A binder for this site on the glycosyl transferase family 28 C-terminal domain-containing protein from Cellvibrionales faced a mixed surface. The target's helices placed nonpolar side chains beside glutamate, lysine and arginine, charged groups that are costly to bury without a partner.

Target sequence: MIFVSVGTQLPFERLIRSMDFWSEENPDKEVFAQVGKTDYTPCFMAFSEKLSPAEYTEKVNNADLIVSHVGMGTIITGLEHFKKMILMPRLAEMGEHRNDHQLGTAEKFSHIDSIVIVNSEYELKEAIDEHLSETRNNSVSTNVRTSPELINKLRDFIKTG

Starting minibinder: SIRSRILKTLDFLRRVVKSQPSEDAKDVYEFVDRVAKKKTDDDEELLSRLSQVVYVFLILFGN

Co-folded model of the target and the binder:
């Protein structure tokens, strides 16, 4: 299952439309979208305006892939649950956010193997298709965990401190 | 104890986050708070959760 979310405060029609179009082309793939308050009604994917905290956690747990905006809460949740994420930053020039903070966040997290940053519908489609190809052939879970070196350094620090 | 040292470290990180002018500070604070309040007797699990917190800190504030 692909879980799509946009957060709770602002619509993100560019992402939602892109995923709806992808779902039209991929009817055999299960997609659920938390779409927020929006004038756009998806035609080819299941959706809800908002989710309770328990429903959100259940969707994250059941997701093989998270597709979302570049929100810090989304990134933390995906990392906590060891999930692959494809993230599209909101852009101030398109009226999607009041500033370009998400572009800055995207730059900081773009080097993480479990995170792919996309900026267009085309890039989103390519990233999803690549992910699905990889899961059919290989597991991608080896790149979603915290480094063993960091864990060992912390263990040593805590034991000596 | 190891547990006590981990909890002190998490408390320190909560204070560090509160002093940050970042738009992300609330989400990071809630994450650290969630880890600090986790009901577990497994110190290795708690250490693993601390490592997740530190990882996010290093990415967000460390460079």
């Amino acid at each position: 299952m692909i879980f799509v979310s946009v957060g709770t405060q602002l619509p993100f029609e560019r992402l939602i439309r892109s995923m709806d179009f992808w779902s039209e082309e991929n009817p055999d793939k299960e997609v659920f979208a938390q779409v927020g308050k929006t004038d756009y009604t998806p035609c080819f994917m299941a959706f809800s305006e908002k989710l309770s905290p328990a429903e959100y956690t259940e969707k994250v747990n059941n997701a093989d892939l998270i597709v979302s905006h570049v929100g810090m809460g989304t990134i933390i949740t995906g990392l906590e649950h060891f999930k692959k994420m494809i993230l599209m930053p909101r852009l101030a020039e398109m009226g999607e956010h009041r500033n370009d903070h998400q572009l800055g966040t995207a730059e900081k997290f773009s080097h993480i193997d479990s995170i792919v940053i996309v900026n267009s519908e085309y890039e989103l489609k390519e990233a999803i298709d690549e992910h699905l190809s990889e899961t059919r052939n290989n597991s991608v879970s080896t790149n979603v965990r915290t480094s063993p070196e960091l864990i060992n350094k912390l263990r040593d620090f805590i034991k000596t401190g | 104890s190891i547990r006590s040292r981990i909890l002190k470290t998490l408390d320190f990180l909560r204070r560090v986050v509160k002093s940050q002018p970042s738009e992300d500070a609330k989400d990071v604070y809630e994450f650290v708070d969630r880890v600090a309040k986790k009901k577990t007797d497994d110190d290795e699990e708690l250490l693993s959760r601390l490592s997740q917190v530190v990882y996010v800190f290093l990415i967000l504030f460390g460079n």

All structures, gains, losses and ties described here were computed, not measured. The binder had three helices and 63 residues, and every residue named with a number above 63 belongs to the target. Each variant was built on the current lead, initially the starting design, and its edits were kept only if it became the lead.

## Variant 1

F31M and L60Y changed binder Phe31, which lay against target Ile76 and Glu80, and Leu60, which touched Met72 and hydrogen-bonded through its backbone to Lys108. The predicted effect was unfavorable for binding. Tyr60 kept those contacts, but Met31 lost Glu80, and binder Arg49 traded its Glu80 salt bridge for a backbone hydrogen bond. A looser hold around Glu80 may have been responsible.

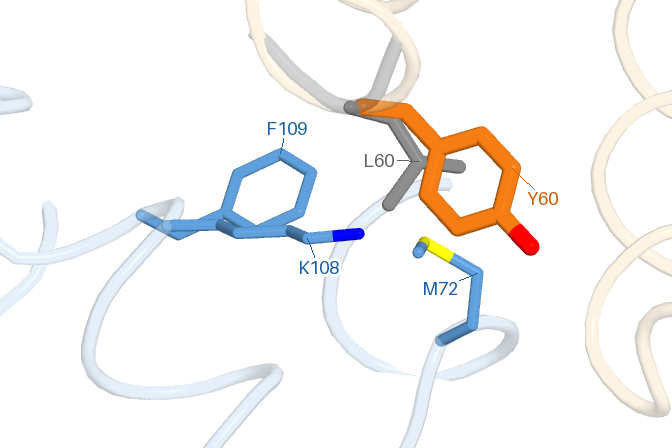
L60Y beside Met72, Lys108 and Phe109, with the old side chain gray, the new one orange and target residues blue. In every panel, a dashed line is a polar contact in that particular model; the discussion ignores those that don't recur across predictions.

## Variant 2

R5K, E23Q and R49E altered three charged residues. Arg5 had hydrogen-bonded to the target backbone at Ile158 and Lys159, Glu23 had contacted Asn99 and His101, and Arg49 had paired with Glu80. The variant was predicted to bind less strongly. Lys5 lost the backbone bonds, Gln23 kept only His101, and Glu49 had no steady partner. Lysine probably could not reproduce arginine's hydrogen bonding, and Glu80 may have repelled Glu49.

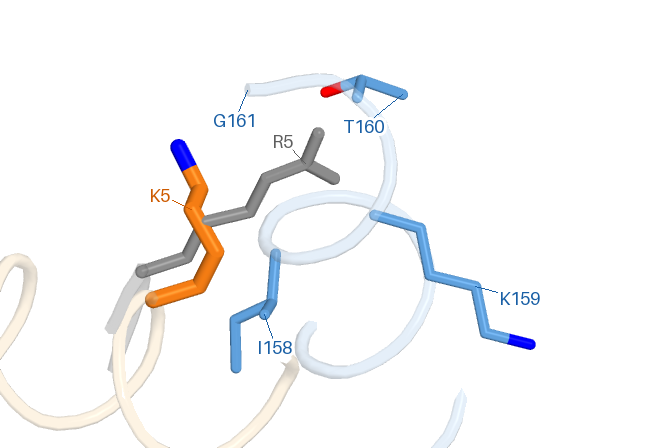
R5K beside target Ile158, Lys159 and Gly161.

## Variant 3

I6S replaced a helix 1 contact with target Ile158, and F31H replaced the helix 2 ring against Ile76 and Glu80. In summary, the prediction was a large setback. His31 kept both neighbors and added a hydrogen bond to Glu80, while Ser6 only grazed Ile158. The new bond apparently could not repay the nonpolar surface lost across the two positions.

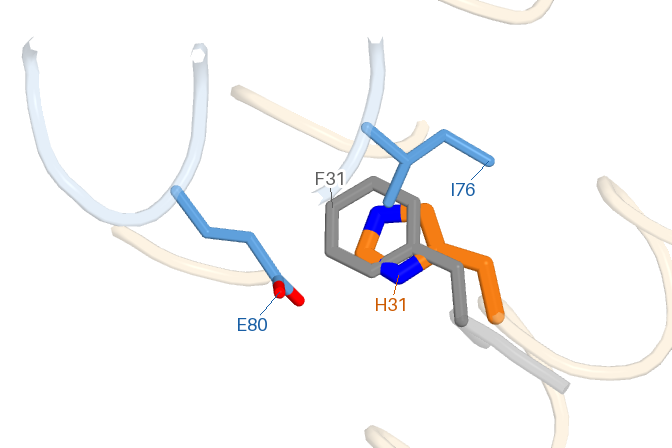
F31H beside target Ile76 and Glu80.

## Variant 4

I2E, Q52L and V56I came together. Ile2 had rested on target Ile158 and Lys159. On helix 3, Gln52 had only brushed the Leu79 and Glu80 region, and Val56 had skimmed Met72 and Leu79. Taken together, the edits appeared to favor predicted binding, and this became the current lead.

Leu52 settled against Leu79, Glu80 and Arg145, and binder Ser48 gained a hydrogen bond to Arg145. Glu2 retained Ile158, while Ile56 remained peripheral. Better nonpolar packing at position 52 was a plausible reason, though no edit was isolated.

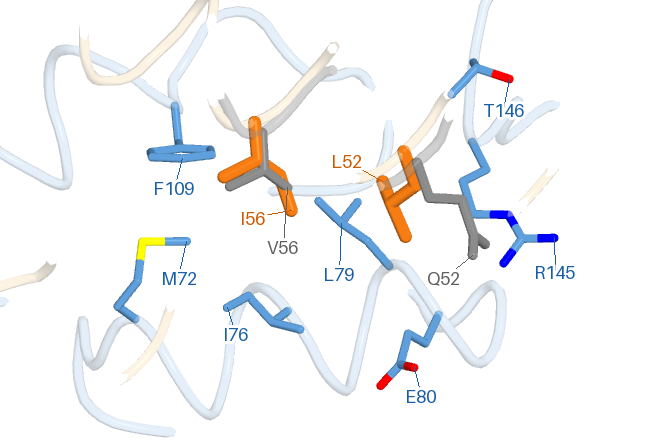
Q52L and V56I near target Met72, Ile76, Leu79, Glu80 and Arg145.

## Variant 5

E23D, D27V, R34S and L52A changed the partners of several target residues: Glu23 had met Asn99 and His101, Asp27 had touched Met72 and Gly73, Arg34 had paired with Glu80, and Leu52 had covered Leu79, Glu80 and Arg145. The computed effect was strongly unfavorable for binding. Val27 kept only Met72, and the other three disengaged, probably because they were too short to reach.

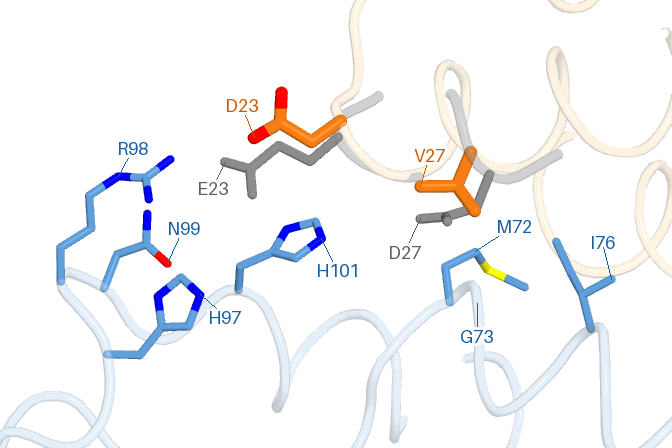
D27V and E23D near target Met72, Gly73, Asn99 and His101.

## Variant 6

E23R reversed the charge facing target Asn99 and His101, and L52A trimmed the leucine against Leu79, Glu80 and Arg145. The variant was expected to bind much less strongly. Arg23 only skimmed His97 and His101, Ala52 made no lasting contact, and the Arg49 bridge to Glu80 disappeared. Two large losses sharing L52A suggested that leucine's bulk mattered, although both included other edits.

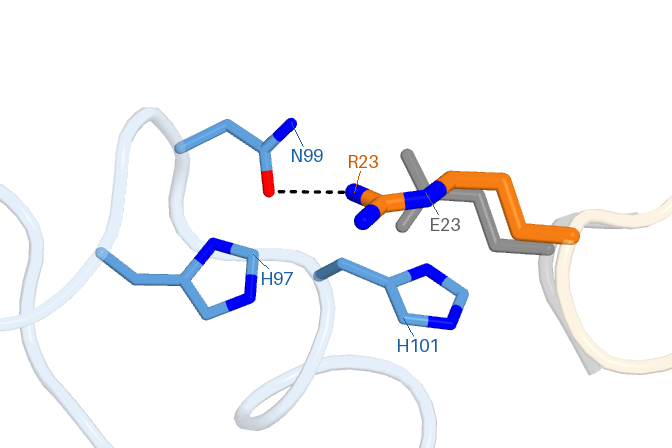
E23R near target His97, Asn99 and His101.

## Variant 7

S22D and E23P sat where a loop entered helix 2, and S51A and Y55S sat on helix 3. Ser22 had grazed target His101, Glu23 had contacted Asn99 and His101, Ser51 had lain loosely near Leu150, and Tyr55 had touched Ile112 and Thr146. The modelled result was an improvement, and this became the current lead.

Asp22 formed a salt bridge with Lys108, Pro23 kept His101, Ala51 nestled against Leu150, and Ser55 met Val144. The new charge pair and a small nonpolar group facing leucine may both have helped.

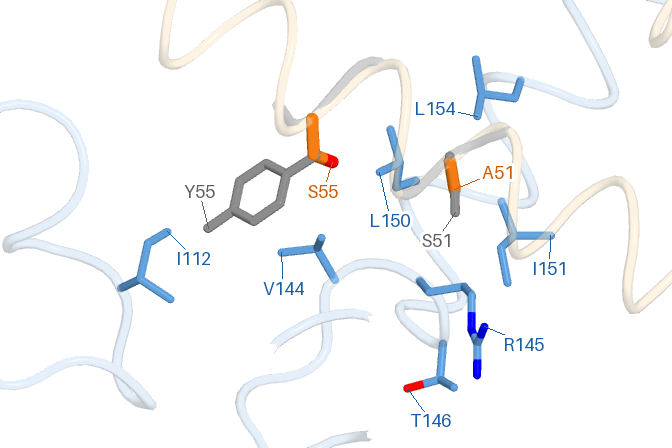
S51A and Y55S near target Ile112, Val144, Thr146 and Leu150.

## Variant 8

I6L and L50R changed the residues resting on target Ile158 and Leu154, respectively. As a pair, they appeared to disfavor binding in the prediction. Neither replacement held a steady contact, and binder Glu44 lost its salt bridge to Arg155. Altered branching and a charge facing nonpolar surface probably loosened the fit along this target helix.

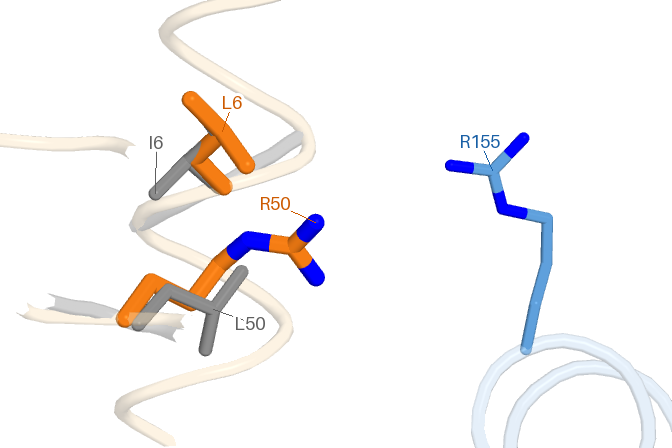
L50R and I6L with target Arg155, the old binder laid onto the new pose.

## Variant 9

P23F, A51L and L60K replaced Pro23 against target His101, Ala51 against Leu150, and Leu60 against Met72 and Phe109. The predicted effect was strongly unfavorable for binding. The binder could not be placed reliably, so no new contacts could be read. Crowding at position 51, or a positive charge near Lys108, remained conjecture.

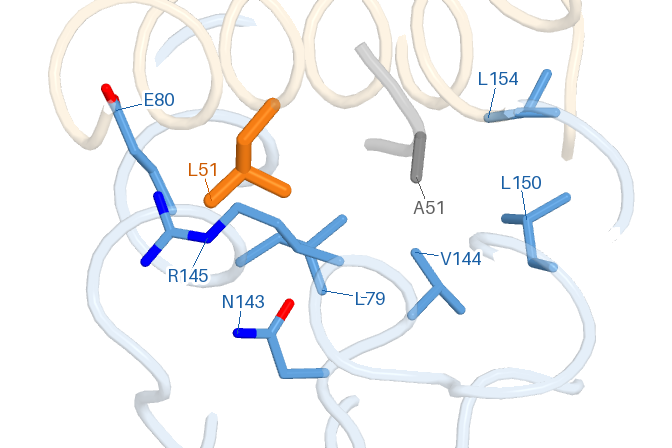
A51L laid onto the earlier design's pose, near target Leu79, Val144, Leu150 and Leu154.

## Variant 10

V28W, F31V, S48Y and L50M spanned helices 2 and 3. Val28 had brushed target Met72 and Ile76, Phe31 had covered Ile76 and Glu80, Ser48 had hydrogen-bonded to Arg145, and Leu50 had touched Leu154. Binding was predicted to be much weaker. No trustworthy arrangement of the complex emerged, leaving the cause uncertain, though the large new rings may not have fitted.

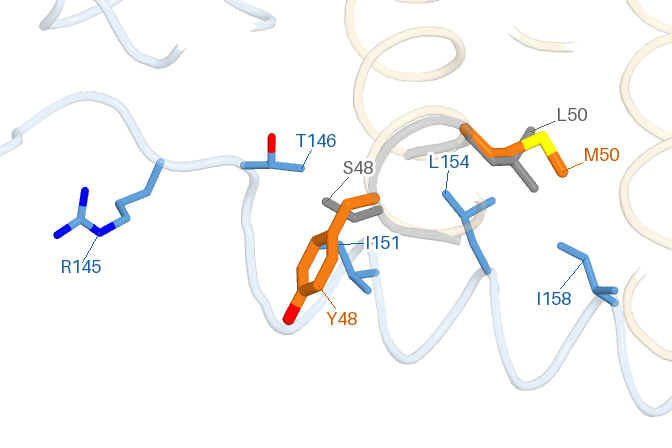
S48Y and L50M with target Arg145, Ile151, Leu154 and Ile158.

## Variant 11

P23F, F31Y and E44Q altered the proline on target His101, the ring on Ile76 and Glu80, and the glutamate paired with Arg155. The computed result was a setback. Phe23 kept His101 and Tyr31 added a hydrogen bond to Glu80, but the salt bridges from positions 34 and 44 vanished. These losses may have outweighed a new bridge from binder Glu2 to Arg155.

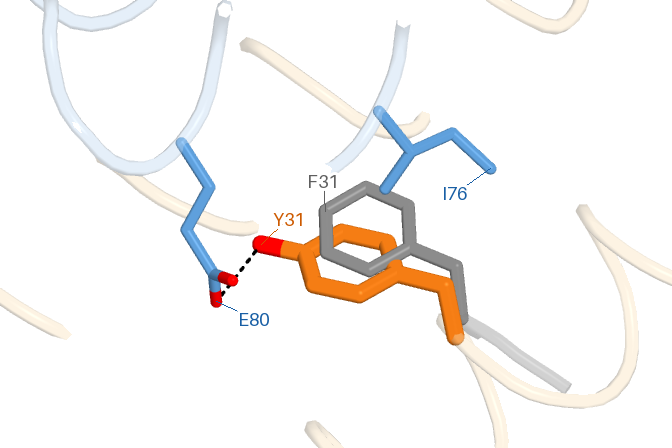
F31Y beside target Ile76 and Glu80.

## Variant 12

D43V and F57I changed two helix 3 residues that had no persistent contact with the target. Taken together, they appeared to favor modelled binding, and this became the current lead. Neither new side chain engaged the target, so the contacts did not explain the gain.

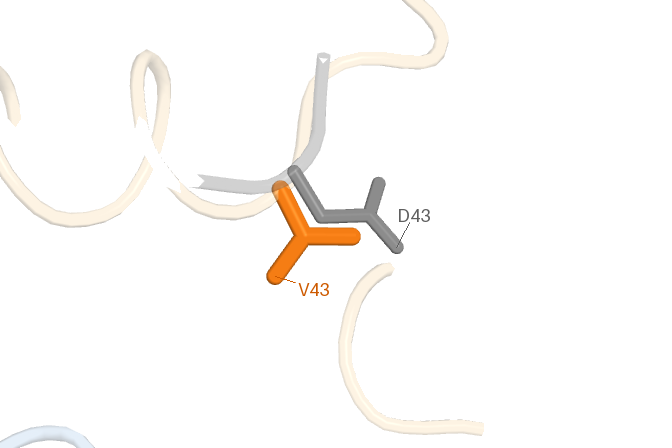
D43V, with no target residue close enough to be drawn.

## Variant 13

E2R, E44G and L60F replaced Glu2 on target Ile158, Glu44 paired with Arg155, and Leu60 on Met72 and Phe109. The expected effect was strongly unfavorable for binding. Arg2 scarcely reached Ile158, Gly44 lost the bridge, and Phe60 kept only the backbone hydrogen bond to Lys108. These losses probably added up, and glycine may also have destabilized helix 3.

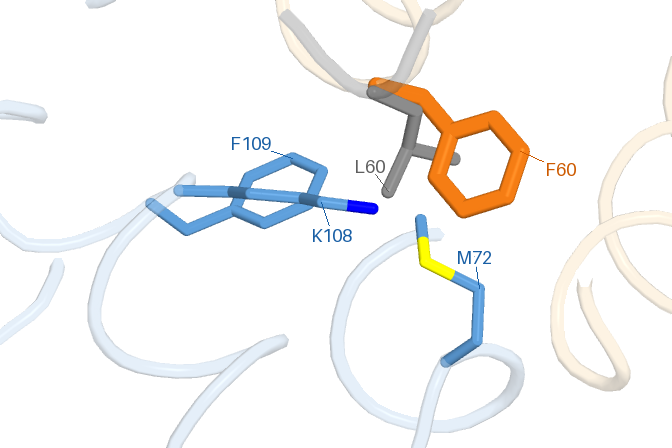
L60F near target Met72, Lys108 and Phe109.

## Variant 14

I6V and F31V shrank the side chain on target Ile158 and the one spanning Ile76 and Glu80. The variant was predicted to bind far less strongly. Val6 still met Ile158, but Val31 reached only Ile76, and binder Leu47 lost Leu154. Nonpolar character without sufficient size seemed inadequate at one or both positions.

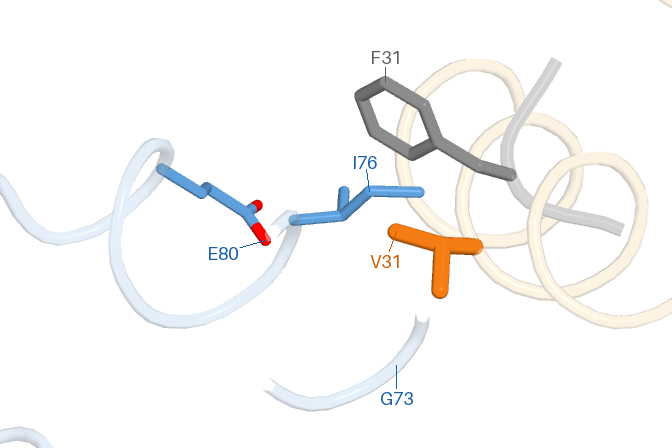
F31V near target Gly73, Ile76 and Glu80.

## Variant 15

R14K and V32A changed residues without stable target partners, while S48K replaced a serine hydrogen-bonded to the backbone and side chain of target Arg145. In summary, the prediction was a neutral change, and the current lead stayed. Lys48 only brushed Arg145 and Ile151, suggesting that the serine's bonds were dispensable, unless the other edits compensated.

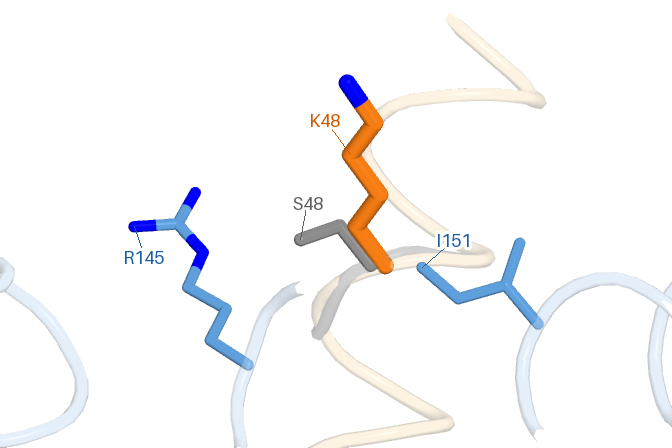
S48K beside target Arg145 and Ile151.

## Variant 16

D22E and R34F changed the salt-bridge partners of target Lys108 and Glu80. L52S replaced the leucine on Leu79, Glu80 and Arg145, and I59V shortened the isoleucine on Lys108, Phe109 and Ile112. Together they appeared to strongly disfavor predicted binding. Glu22 preserved its bridge, but Phe34 and Ser52 disengaged and Val59 lost Ile112. As in variant 5, losing two contacts around Glu80 was a likely contributor.

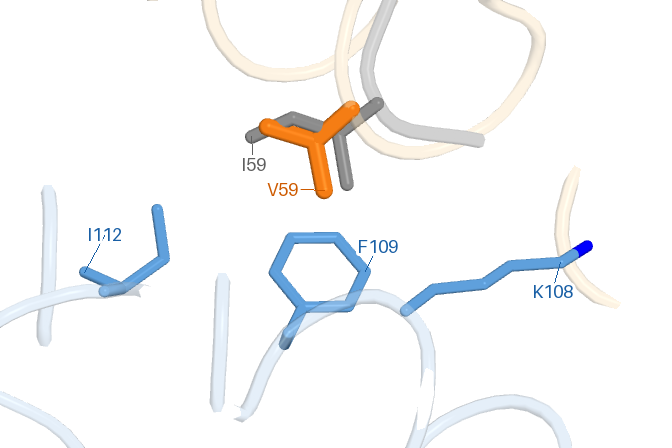
I59V beside target Lys108, Phe109 and Ile112.

## Variant 17

D22R reversed the charge paired with target Lys108, and L60A cut back the leucine on Met72 and Phe109. The modelled effect was unfavorable for binding. Arg22 now sat near the likewise positive Lys108, and Ala60 retained only its backbone hydrogen bond. Repulsion and lost packing could each have contributed.

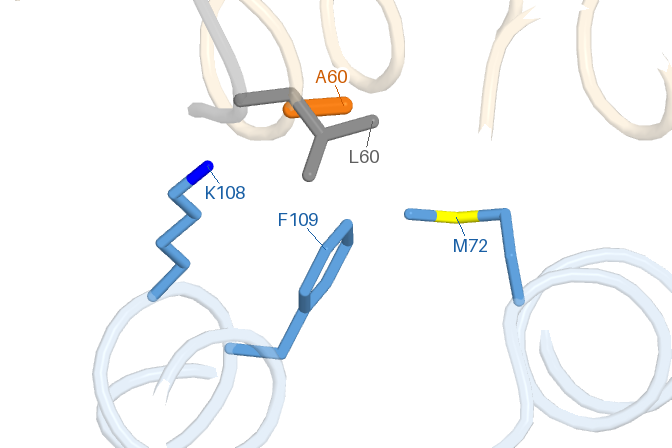
L60A near target Met72, Lys108 and Phe109.

## Variant 18

D24S and D27I removed two helix 2 carboxylates. Both aspartates had touched target Met72, with Asp24 also hydrogen-bonding to His101 and Thr105, and Asp27 meeting Gly73. The variant was expected to bind less strongly. Ser24 kept the His101 bond but lost Thr105, Ile27 kept only Met72, and the Asp22 bridge to Lys108 disappeared. The local polar network had probably weakened.

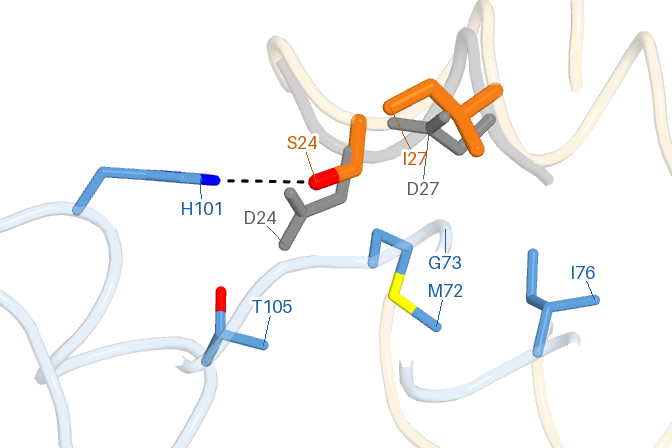
D24S and D27I near target Met72, Gly73, His101 and Thr105.

## Variant 19

P23Q replaced the proline on target His101, and I56M replaced a residue lightly touching Met72, Ile76 and Phe109. The computed result was a setback. Gln23 kept His101, and Met56 made fuller contact with Ile76 and Phe109, so the contacts offered no clear explanation. The greater flexibility of both replacements may have carried a cost.

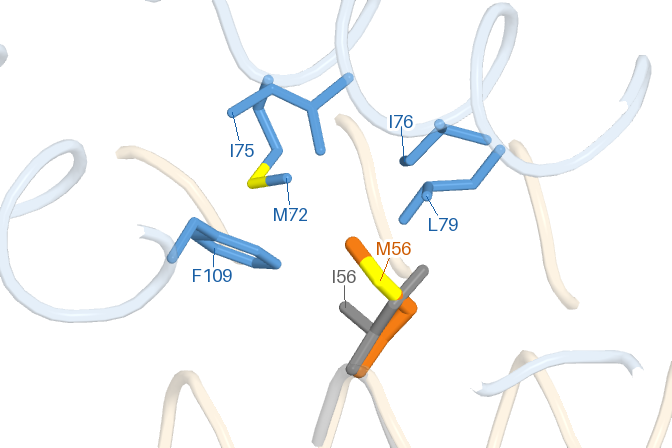
I56M near target Met72, Ile76, Leu79 and Phe109.

## The final design and the target's preferences

Variant 12 was the best design, predicted to be far better than the start. It carried I2E, S22D, E23P, D43V, S51A, Q52L, Y55S, V56I and F57I, and its interface was modelled with confidence.

Final sequence: SERSRILKTLDFLRRVVKSQPDPDAKDVYEFVDRVAKKKTDDVEELLSRLALVVSIILILFGN

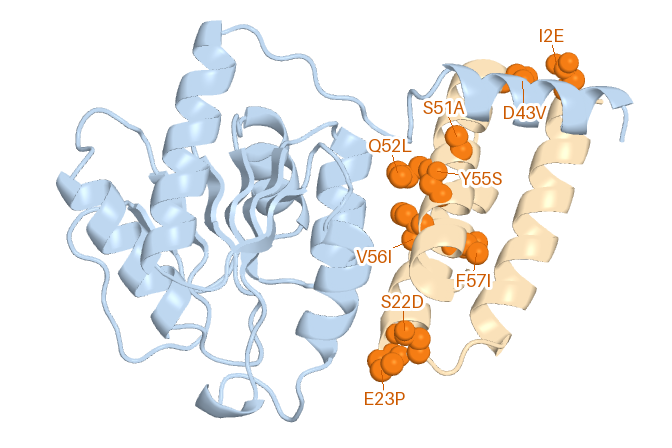
The final complex, with the target pale blue, the binder pale orange and side chains that differ from the start as orange spheres.

Because edits always came in groups, the preferences at single positions remained inferences. The predictions favored well-fitted nonpolar binder residues: Ile6 on target Ile158, Phe31 on Ile76, Leu47 and Leu50 on Leu154, a small Ala51 on Leu150, Leu52 on Leu79, and Ile59 and Leu60 around Phe109.

Around these, they favored complementary charges, with binder Asp22 facing Lys108, Arg34 and Arg49 facing Glu80, and Glu44 facing Arg155. Arg5 supplied hydrogen bonds to the target backbone, and Asp24, next to Pro23, bonded to His101 and Thr105.

The predictions argued against shrinking positions 6, 31 or 52, replacing Leu60, placing charge on nonpolar patches, or reversing the charge pairs. An extra hydrogen bond from position 31 did not rescue variants that gave up packing or salt bridges elsewhere.